Target, a phosphopantetheine-binding protein from Actinomycetes: MSDRITEESFVAAFSAALEEVTEEPLPPGFTLDSKFIDLDLDSMSRLEVITCLEDRLQQVIGDRMLGQSFTPRDLLDALNERSSGEKD

Starting nanobody (the binder): QVQLQESGGGLVQAGGSLRLSCAGSGRALRYLFLAWFRQAPGKEREFVSSIIRYFGITVYRDSVKGRFTIARDNAANAVYLQMNSLKPEDTAVYYCAAMRIRRNLVYWGQGTQVTVSS

Predicted structure:
């Protein structure tokens, strides 16, 4: 059962995942509302970033969630909605 | 620590089936590519099949297409190889591998013997 993920912890995890794959920091001006396709990475590199992000967040990002997420905020919201949707 | 552990190998008659499993601990099965390789005595280790973590994208060695099926369960951190219509030339030690294409990193399991008798 995952705890609610804050914007700060998500951004930190995403930055670290991106740096792990690319050896570069988060691009200047890239925000939670920027599109993944604007990272100037090929599709395989973007997917490797997502695998690293899953590991750092200790979450599973399924195909549906990933396919419906175009920005980091879309992922953050989806992960948090999954958690808040459970009563107990 | 990346640790992979194969199971499900054994002796089977030609035409038979086996299902191999590979389980991981730690970060082992969170890599984008998981794969099966095999090595027969006196031969080089060769690619059998791979699967990407997302969207069910798979690749197969031509000689096993239609007979082998790779699958992964990301929640269970497991990957499987269903081997049908087995032939004597499929006899080999089968290895599970976790691969990070970046930096060309490959982590190998211990191997499980598959022997197909004619």
């Amino acid at each position: 059962m995952s705890d609610r993920i804050t914007e700060e912890s998500f951004v930190a995890a995403f930055s670290a995942a991106l740096e792990e794959v690319t050896e570069e920091p988060l691009p200047p001006g890239f925000t939670l509302d920027s599109k993944f396709i604007d990272l100037d990475l090929d599709s395989m590199s973007r997917l490797e970033v997502i695998t690293c992000l899953e590991d750092r967040l200790q979450q599973v990002i399924g195909d549906r969630m990933l396919g419906q997420s175009f920005t980091p905020r879309d992922l953050l919201d989806a992960l948090n909605e999954r958690s808040s949707g459970e009563k107990d | 620590q990346v640790q992979l552990q194969e199971s499900g190998g054994g002796l089977v008659q030609a035409g038979g089936s086996l299902r191999l499993s590979c389980a991981g601990s730690g970060r082992a099965l969170r890599y984008l590519f998981l794969a099966w390789f095999r090595q027969a005595p006196g031969k080089e280790r060769e690619f059998v099949s791979s699967i990407i973590r997302y969207f069910g994208i798979t690749v197969y060695r031509d000689s096993v297409k239609g007979r082998f099926t790779i699958a992964r369960d990301n929640a269970a951190n497991a990957v499987y190889l269903q081997m049908n219509s087995l032939k004597p030339e499929d006899t080999a030690v089968y290895y599970c591998a976790a691969m990070r294409i970046r930096r060309n990193l490959v982590y190998w399991g211990q191997g499980t013997q598959v022997t197909v008798s004619s």

The site is mostly helical and rich in acidic residues, including target E20, E23, E48, E54, D55 and D63. Among them lie nonpolar V21, M44, L47, I50 and L66. The binder brings arginines from all three CDR loops, along with L32 from CDR1 and Y54 and F55 from CDR2. Numbering is sequential along each chain and follows no antibody scheme.

All structures and outcomes here are computed, with each modelled interface assessed in place of a measurement. Each variant is built on and compared with the parent, the best design so far.

## Variant 1: Y54W and I101V

Problem: Binder Y54 in CDR2 packs against target L47, I50, T51, E54 and L66, hydrogen bonding to T51 and E54. I101 in CDR3 makes a backbone hydrogen bond to target E48. Is predicted binding preserved, improved, or reduced following Y54W and I101V?

Solution: Predicted binding improves, and this becomes the parent. W54 reaches target I61 and G62 and still hydrogen bonds to T51, though no longer to E54. V101 keeps the backbone bond. The larger ring may fill the site better, but neither change can be credited alone.

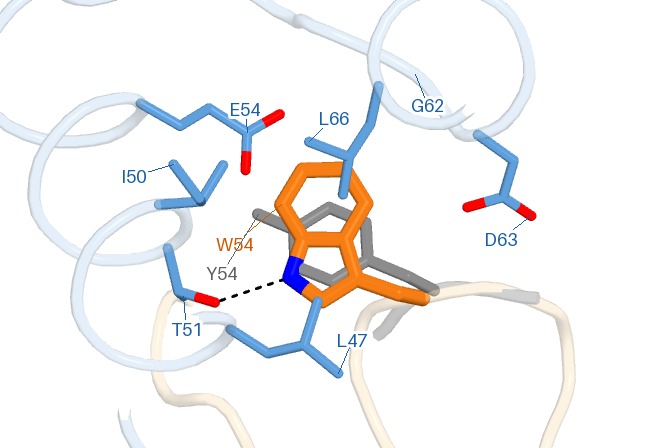
Y54W near target L47, I50, T51 and L66, with the old side chain gray, the new one orange and target residues blue. Only one of the repeated predictions is pictured each time, with dashes for its possible hydrogen bonds; some don't hold up in repeat predictions, and the text doesn't count them.

## Variant 2: L32Q and R102M

Problem: Binder L32 in CDR1 rests on target M44, L47 and E48, and R102 in CDR3 on V21 and T22. How do L32Q and R102M change affinity?

Solution: Predicted affinity falls sharply, and no reliable complex emerges. Polar glutamine may suit the greasy M44 and L47 poorly, but R102M could also contribute.

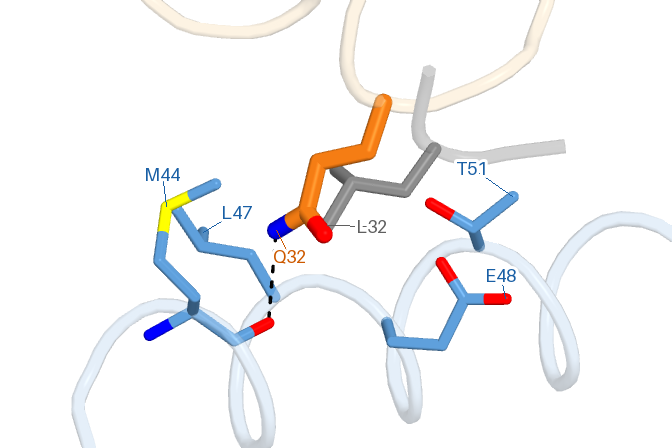
L32Q beside target M44, L47, E48 and T51.

## Variant 3: Y31F

Problem: Binder Y31 in CDR1 only grazes target T51. What is the expected binding outcome of Y31F?

Solution: Diminished binding is expected. F31 also grazes T51, but binder W54 shifts, trading its hydrogen bond to T51 for one to the I61 backbone and packing on T51 and D63 instead of I61 and G62. The lost hydroxyl may matter indirectly.

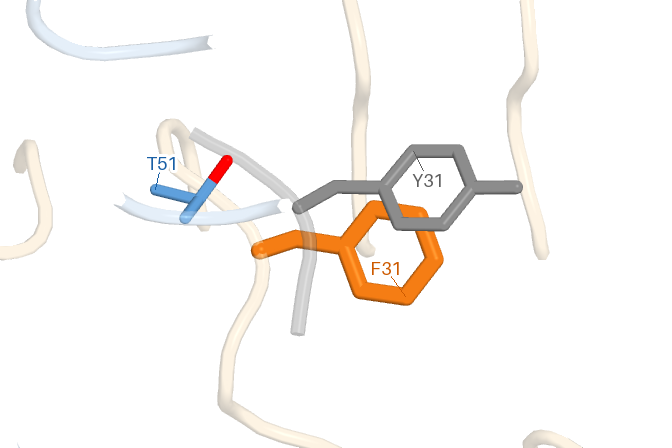
Y31F beside target T51.

## Variant 4: F33V

Problem: Binder F33 in CDR1 packs against target M44. Is predicted binding preserved, improved, or reduced following F33V?

Solution: Predicted binding improves, and V33 is carried forward. Valine hardly reaches M44, and binder R102 loses its packing on target T22. The contacts do not explain the gain.

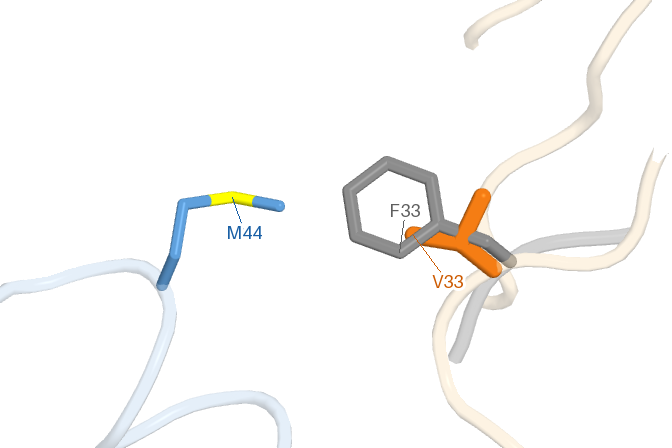
F33V beside target M44.

## Variant 5: R27W and R102V

Problem: Binder R27 in CDR1 forms a salt bridge with target D55. R102 packs on target V21 and bonds to E48 through its backbone. How do R27W and R102V change affinity?

Solution: They probably lower it, the prediction says. W27 only brushes D55, while V102 keeps the V21 and E48 contacts and adds S45. Binder R100 gains a salt bridge to E48. Losing the D55 charge pair is a plausible cause, though the changes are not separated.

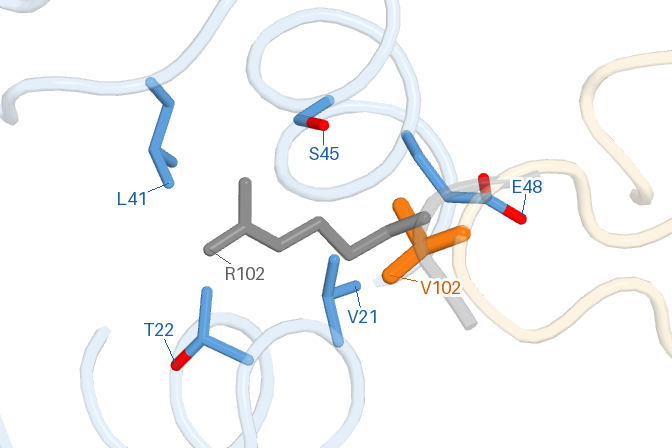
R102V among target V21, T22, S45 and E48.

## Variant 6: W54Y

Problem: Binder W54 lies against target L47, I50, E54, I61, G62 and L66 and hydrogen bonds to T51. What is the expected binding outcome of restoring tyrosine with W54Y?

Solution: Binding is expected to stay about the same, so the parent keeps W54. Tyrosine gives up I61 and G62 but adds hydrogen bonds to E54 and the T51 backbone, which may compensate.

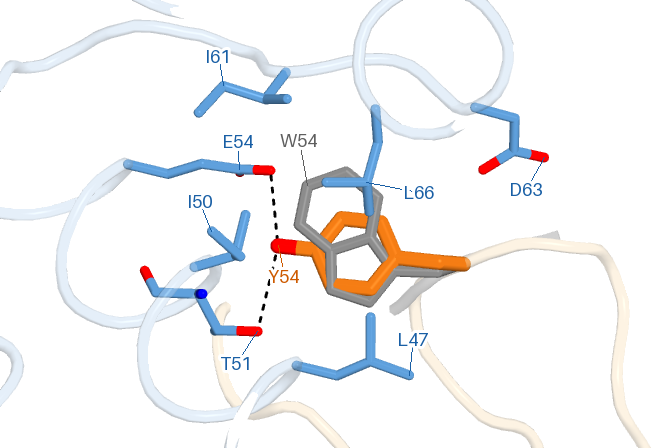
W54Y among target L47, I50, T51, E54 and L66.

## Variant 7: A28I

Problem: Binder A28 in CDR1 has no lasting contact with the target. Is predicted binding preserved, improved, or reduced following A28I?

Solution: Predicted binding improves, and I28 joins the parent. It makes no lasting contact either, but nearby binder R30 gains a salt bridge to target E20, while also nearing the like-charged R56. Binder V101 now packs on E48. The branched side chain may favor a better loop shape.

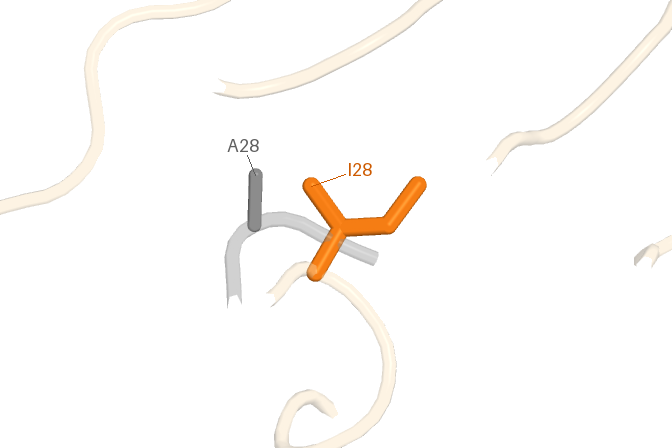
A28I, with no target residue close enough to draw.

## Variant 8: R102Y

Problem: Binder R102 packs on target V21 and S45, with its backbone bonded to E48. How does R102Y change affinity?

Solution: Predicted affinity is essentially unchanged, and the parent stands. Y102 keeps the backbone bond and packs on V21, T22 and L41. The arginine has no salt bridge to lose, which may be why a neutral ring serves equally well.

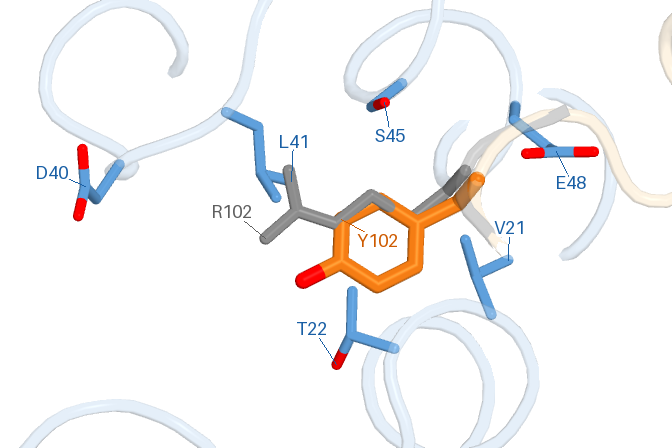
R102Y among target V21, T22, L41, S45 and E48.

## Variant 9: R100K

Problem: Binder R100 in CDR3 forms a salt bridge with target E20 and packs on V21. What is the expected binding outcome of R100K?

Solution: Little change is expected, and R100 stays. Lysine only skims E20 and E48, and binder R103 loses its bond to the E20 backbone. Retaining positive charge near these acids may be enough.

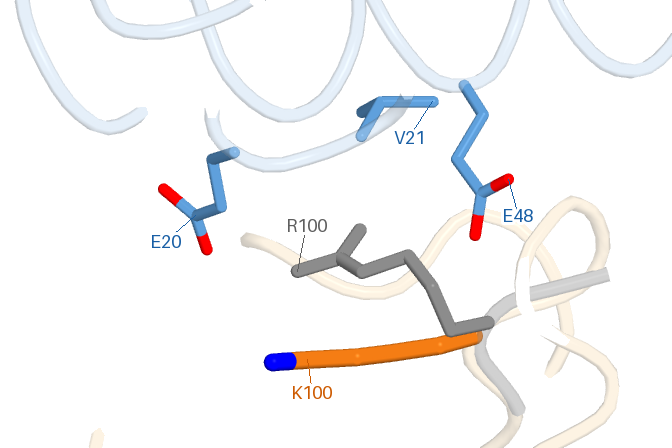
R100K near target E20, V21 and E48.

## Variant 10: L32T

Problem: Binder L32 sits against target M44, L47 and E48. Is predicted binding preserved, improved, or reduced following L32T alone?

Solution: Predicted binding is reduced. T32 still touches E48 and hydrogen bonds to T51, but leaves M44 and L47. The new bond apparently cannot repay the lost nonpolar packing.

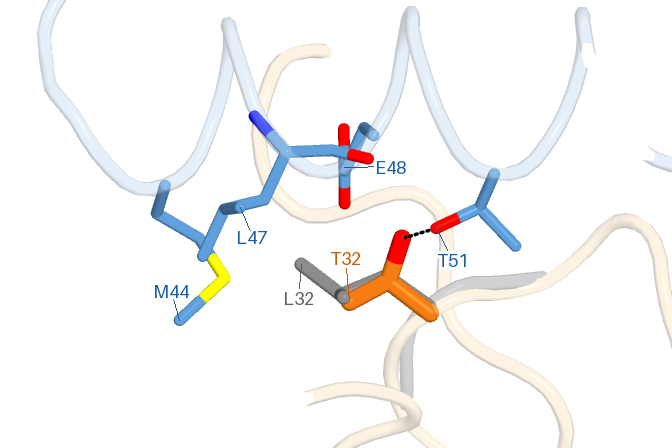
L32T beside target M44, L47, E48 and T51.

## Variant 11: I52V and R102Y

Problem: Binder I52 in CDR2 has only a glancing contact with target M44, while R102 meets V21, S45 and E48. How do I52V and R102Y change affinity?

Solution: Predicted affinity holds about level, and neither change is kept. V52 makes no lasting contact, and Y102 packs as in variant 8. The methyl group lost at 52 seems to contribute little.

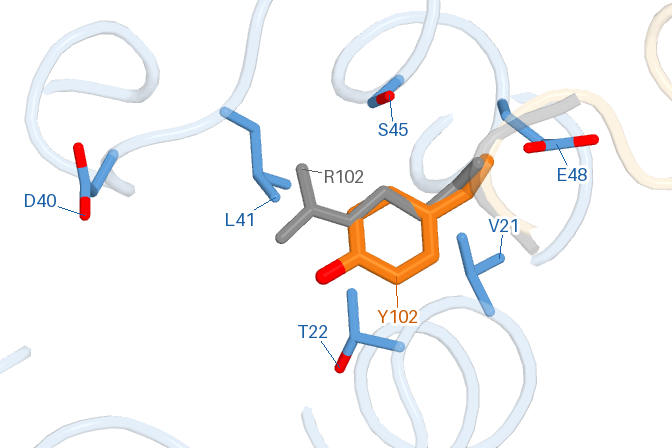
R102Y near target V21, T22, L41 and E48.

## Variant 12: L32K

Problem: Binder L32 contacts acidic target E48 as well as M44 and L47. What is the expected binding outcome of L32K?

Solution: Greatly diminished binding is expected, with no dependable placement on the target. Although lysine could in principle pair with E48, burying its charge against M44 and L47 is probably costly. This fits the setbacks with glutamine and threonine.

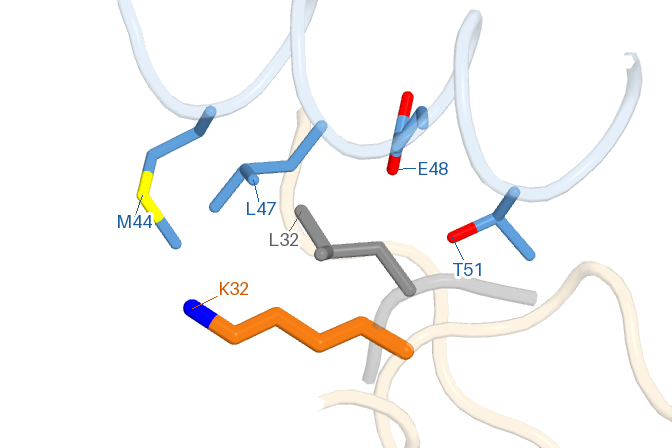
L32K beside target M44, L47, E48 and T51.

## Variant 13: R103P

Problem: Binder R103 in CDR3 forms a salt bridge with target E23, hydrogen bonds to the E20 backbone and packs on V21. Is predicted binding preserved, improved, or reduced following R103P?

Solution: Predicted binding is reduced. Proline makes only faint contact with E20 and V21, and binder R30 also loses its salt bridge to E20. Proline has no charge or hydrogen bond donor and constrains the backbone, any of which could matter.

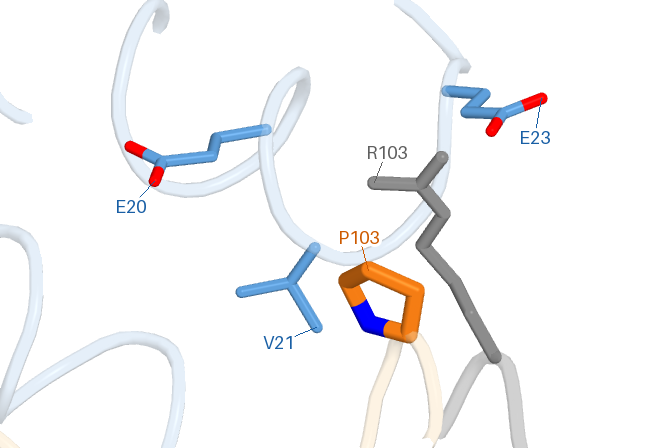
R103P near target E20, V21 and E23.

## Variant 14: V101I and R102Y

Problem: Binder V101 and R102 both bond to target E48 through their backbones. V101 also packs on E48, and R102 on V21 and S45. How do V101I and R102Y change affinity?

Solution: They probably leave it unchanged, by prediction, and the parent stands. I101 mirrors valine, and Y102 again reaches T22 and L41. The backbone bonds survive, which likely explains the tolerance.

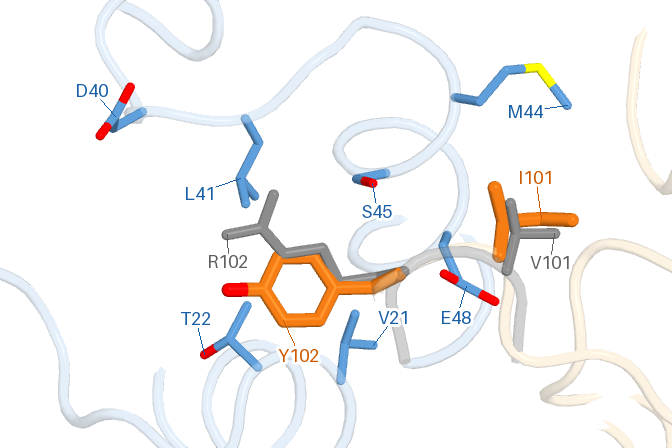
V101I and R102Y near target V21, T22, L41 and E48.

## Variant 15: M99I

Problem: Binder M99 in CDR3 just brushes target E48. What is the expected binding outcome of M99I?

Solution: Similar binding is expected, and M99 stays. Isoleucine is equally marginal to the interface, so the swap probably has little to disturb.

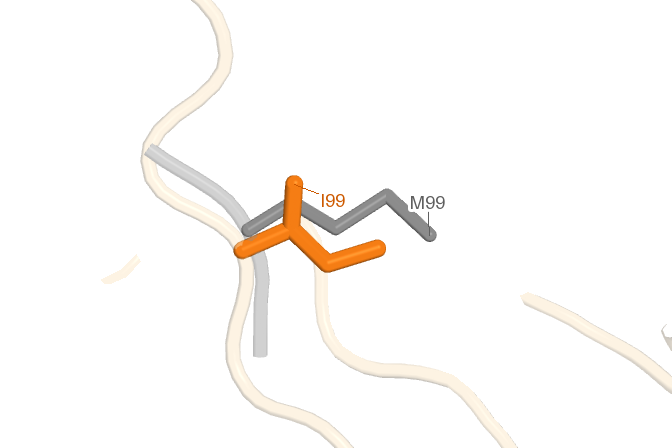
M99I, with no target residue close enough to draw.

## Variant 16: W54M

Problem: Binder W54 spans the target surface from L47 and I50 to I61, G62 and L66, hydrogen bonding to T51. Is predicted binding preserved, improved, or reduced following W54M?

Solution: Predicted binding is greatly reduced, and the complex cannot be modelled with confidence. Nonpolar character alone seems insufficient: flexible methionine lacks the broad ring and hydrogen bond donor that tryptophan and tyrosine share.

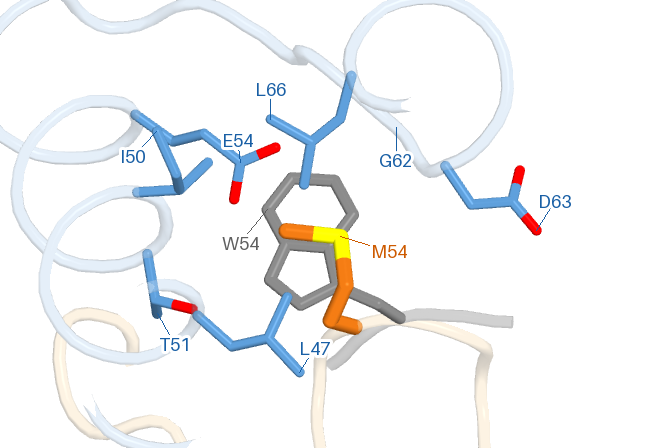
W54M among target L47, I50, T51, E54 and L66.

## Variant 17: V101I

Problem: Binder V101 packs on target E48 and bonds to it through the backbone. How does V101I alone change affinity?

Solution: Predicted affinity stays about the same, and V101 remains. Isoleucine makes the same contacts. Since reversing either change from variant 1 is neutral in later parents, the source of that gain stays unresolved.

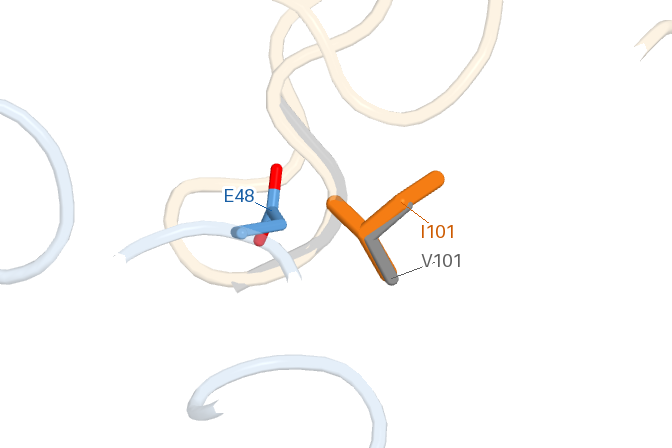
V101I beside target E48.

## Variant 18: F55H

Problem: Binder F55 in CDR2 packs on target D63 and L66, with a backbone hydrogen bond to D63. What is the expected binding outcome of F55H?

Solution: Diminished binding is expected. Histidine keeps its contacts with D63 but loses L66. Its smaller, more polar ring is probably a poorer partner for leucine.

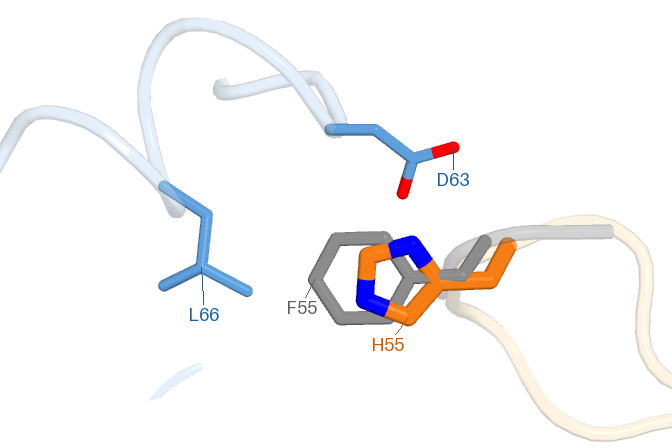
F55H beside target D63 and L66.

## The best design

Variant 7 is the best overall, carrying A28I, F33V, Y54W and I101V. It is predicted to bind far better than the starting nanobody, with a confidently modelled interface.

Final sequence: QVQLQESGGGLVQAGGSLRLSCAGSGRILRYLVLAWFRQAPGKEREFVSSIIRWFGITVYRDSVKGRFTIARDNAANAVYLQMNSLKPEDTAVYYCAAMRVRRNLVYWGQGTQVTVSS

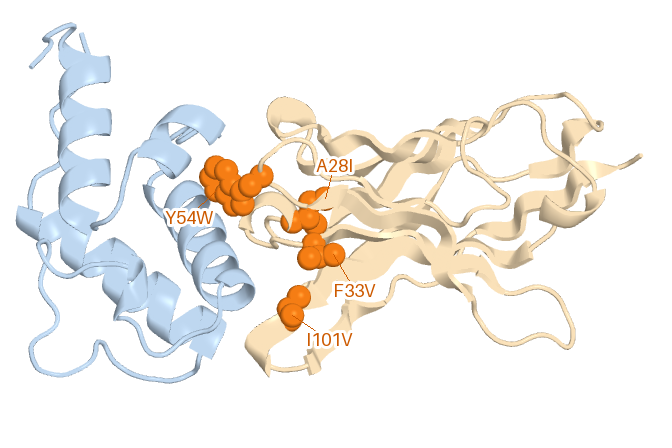
The final complex, with the target pale blue, the binder pale orange and side chains that differ from the start as orange spheres.

## What this target wants

The predictions favor nonpolar packing bordered by positive charge. At binder position 32 they favor leucine against target M44 and L47, over polar or charged residues. Position 54 wants an aromatic ring that can hydrogen bond, tryptophan or tyrosine, and 55 prefers phenylalanine against target L66.

Around these, binder R27, R30, R53, R100 and R103 pair with target D55, E20, E54 and E23. Lysine is tolerated at 100. Binder positions 101 and 102 hold target E48 through their backbones, accepting valine or isoleucine at 101 and arginine or tyrosine at 102. In CDR1, the predictions favor I28, Y31 and V33 despite little direct contact.

They disfavor methionine at 54, histidine at 55, phenylalanine at 31 and proline at 103. Removing the charge at 27 also looks risky, though it is tested only alongside another change.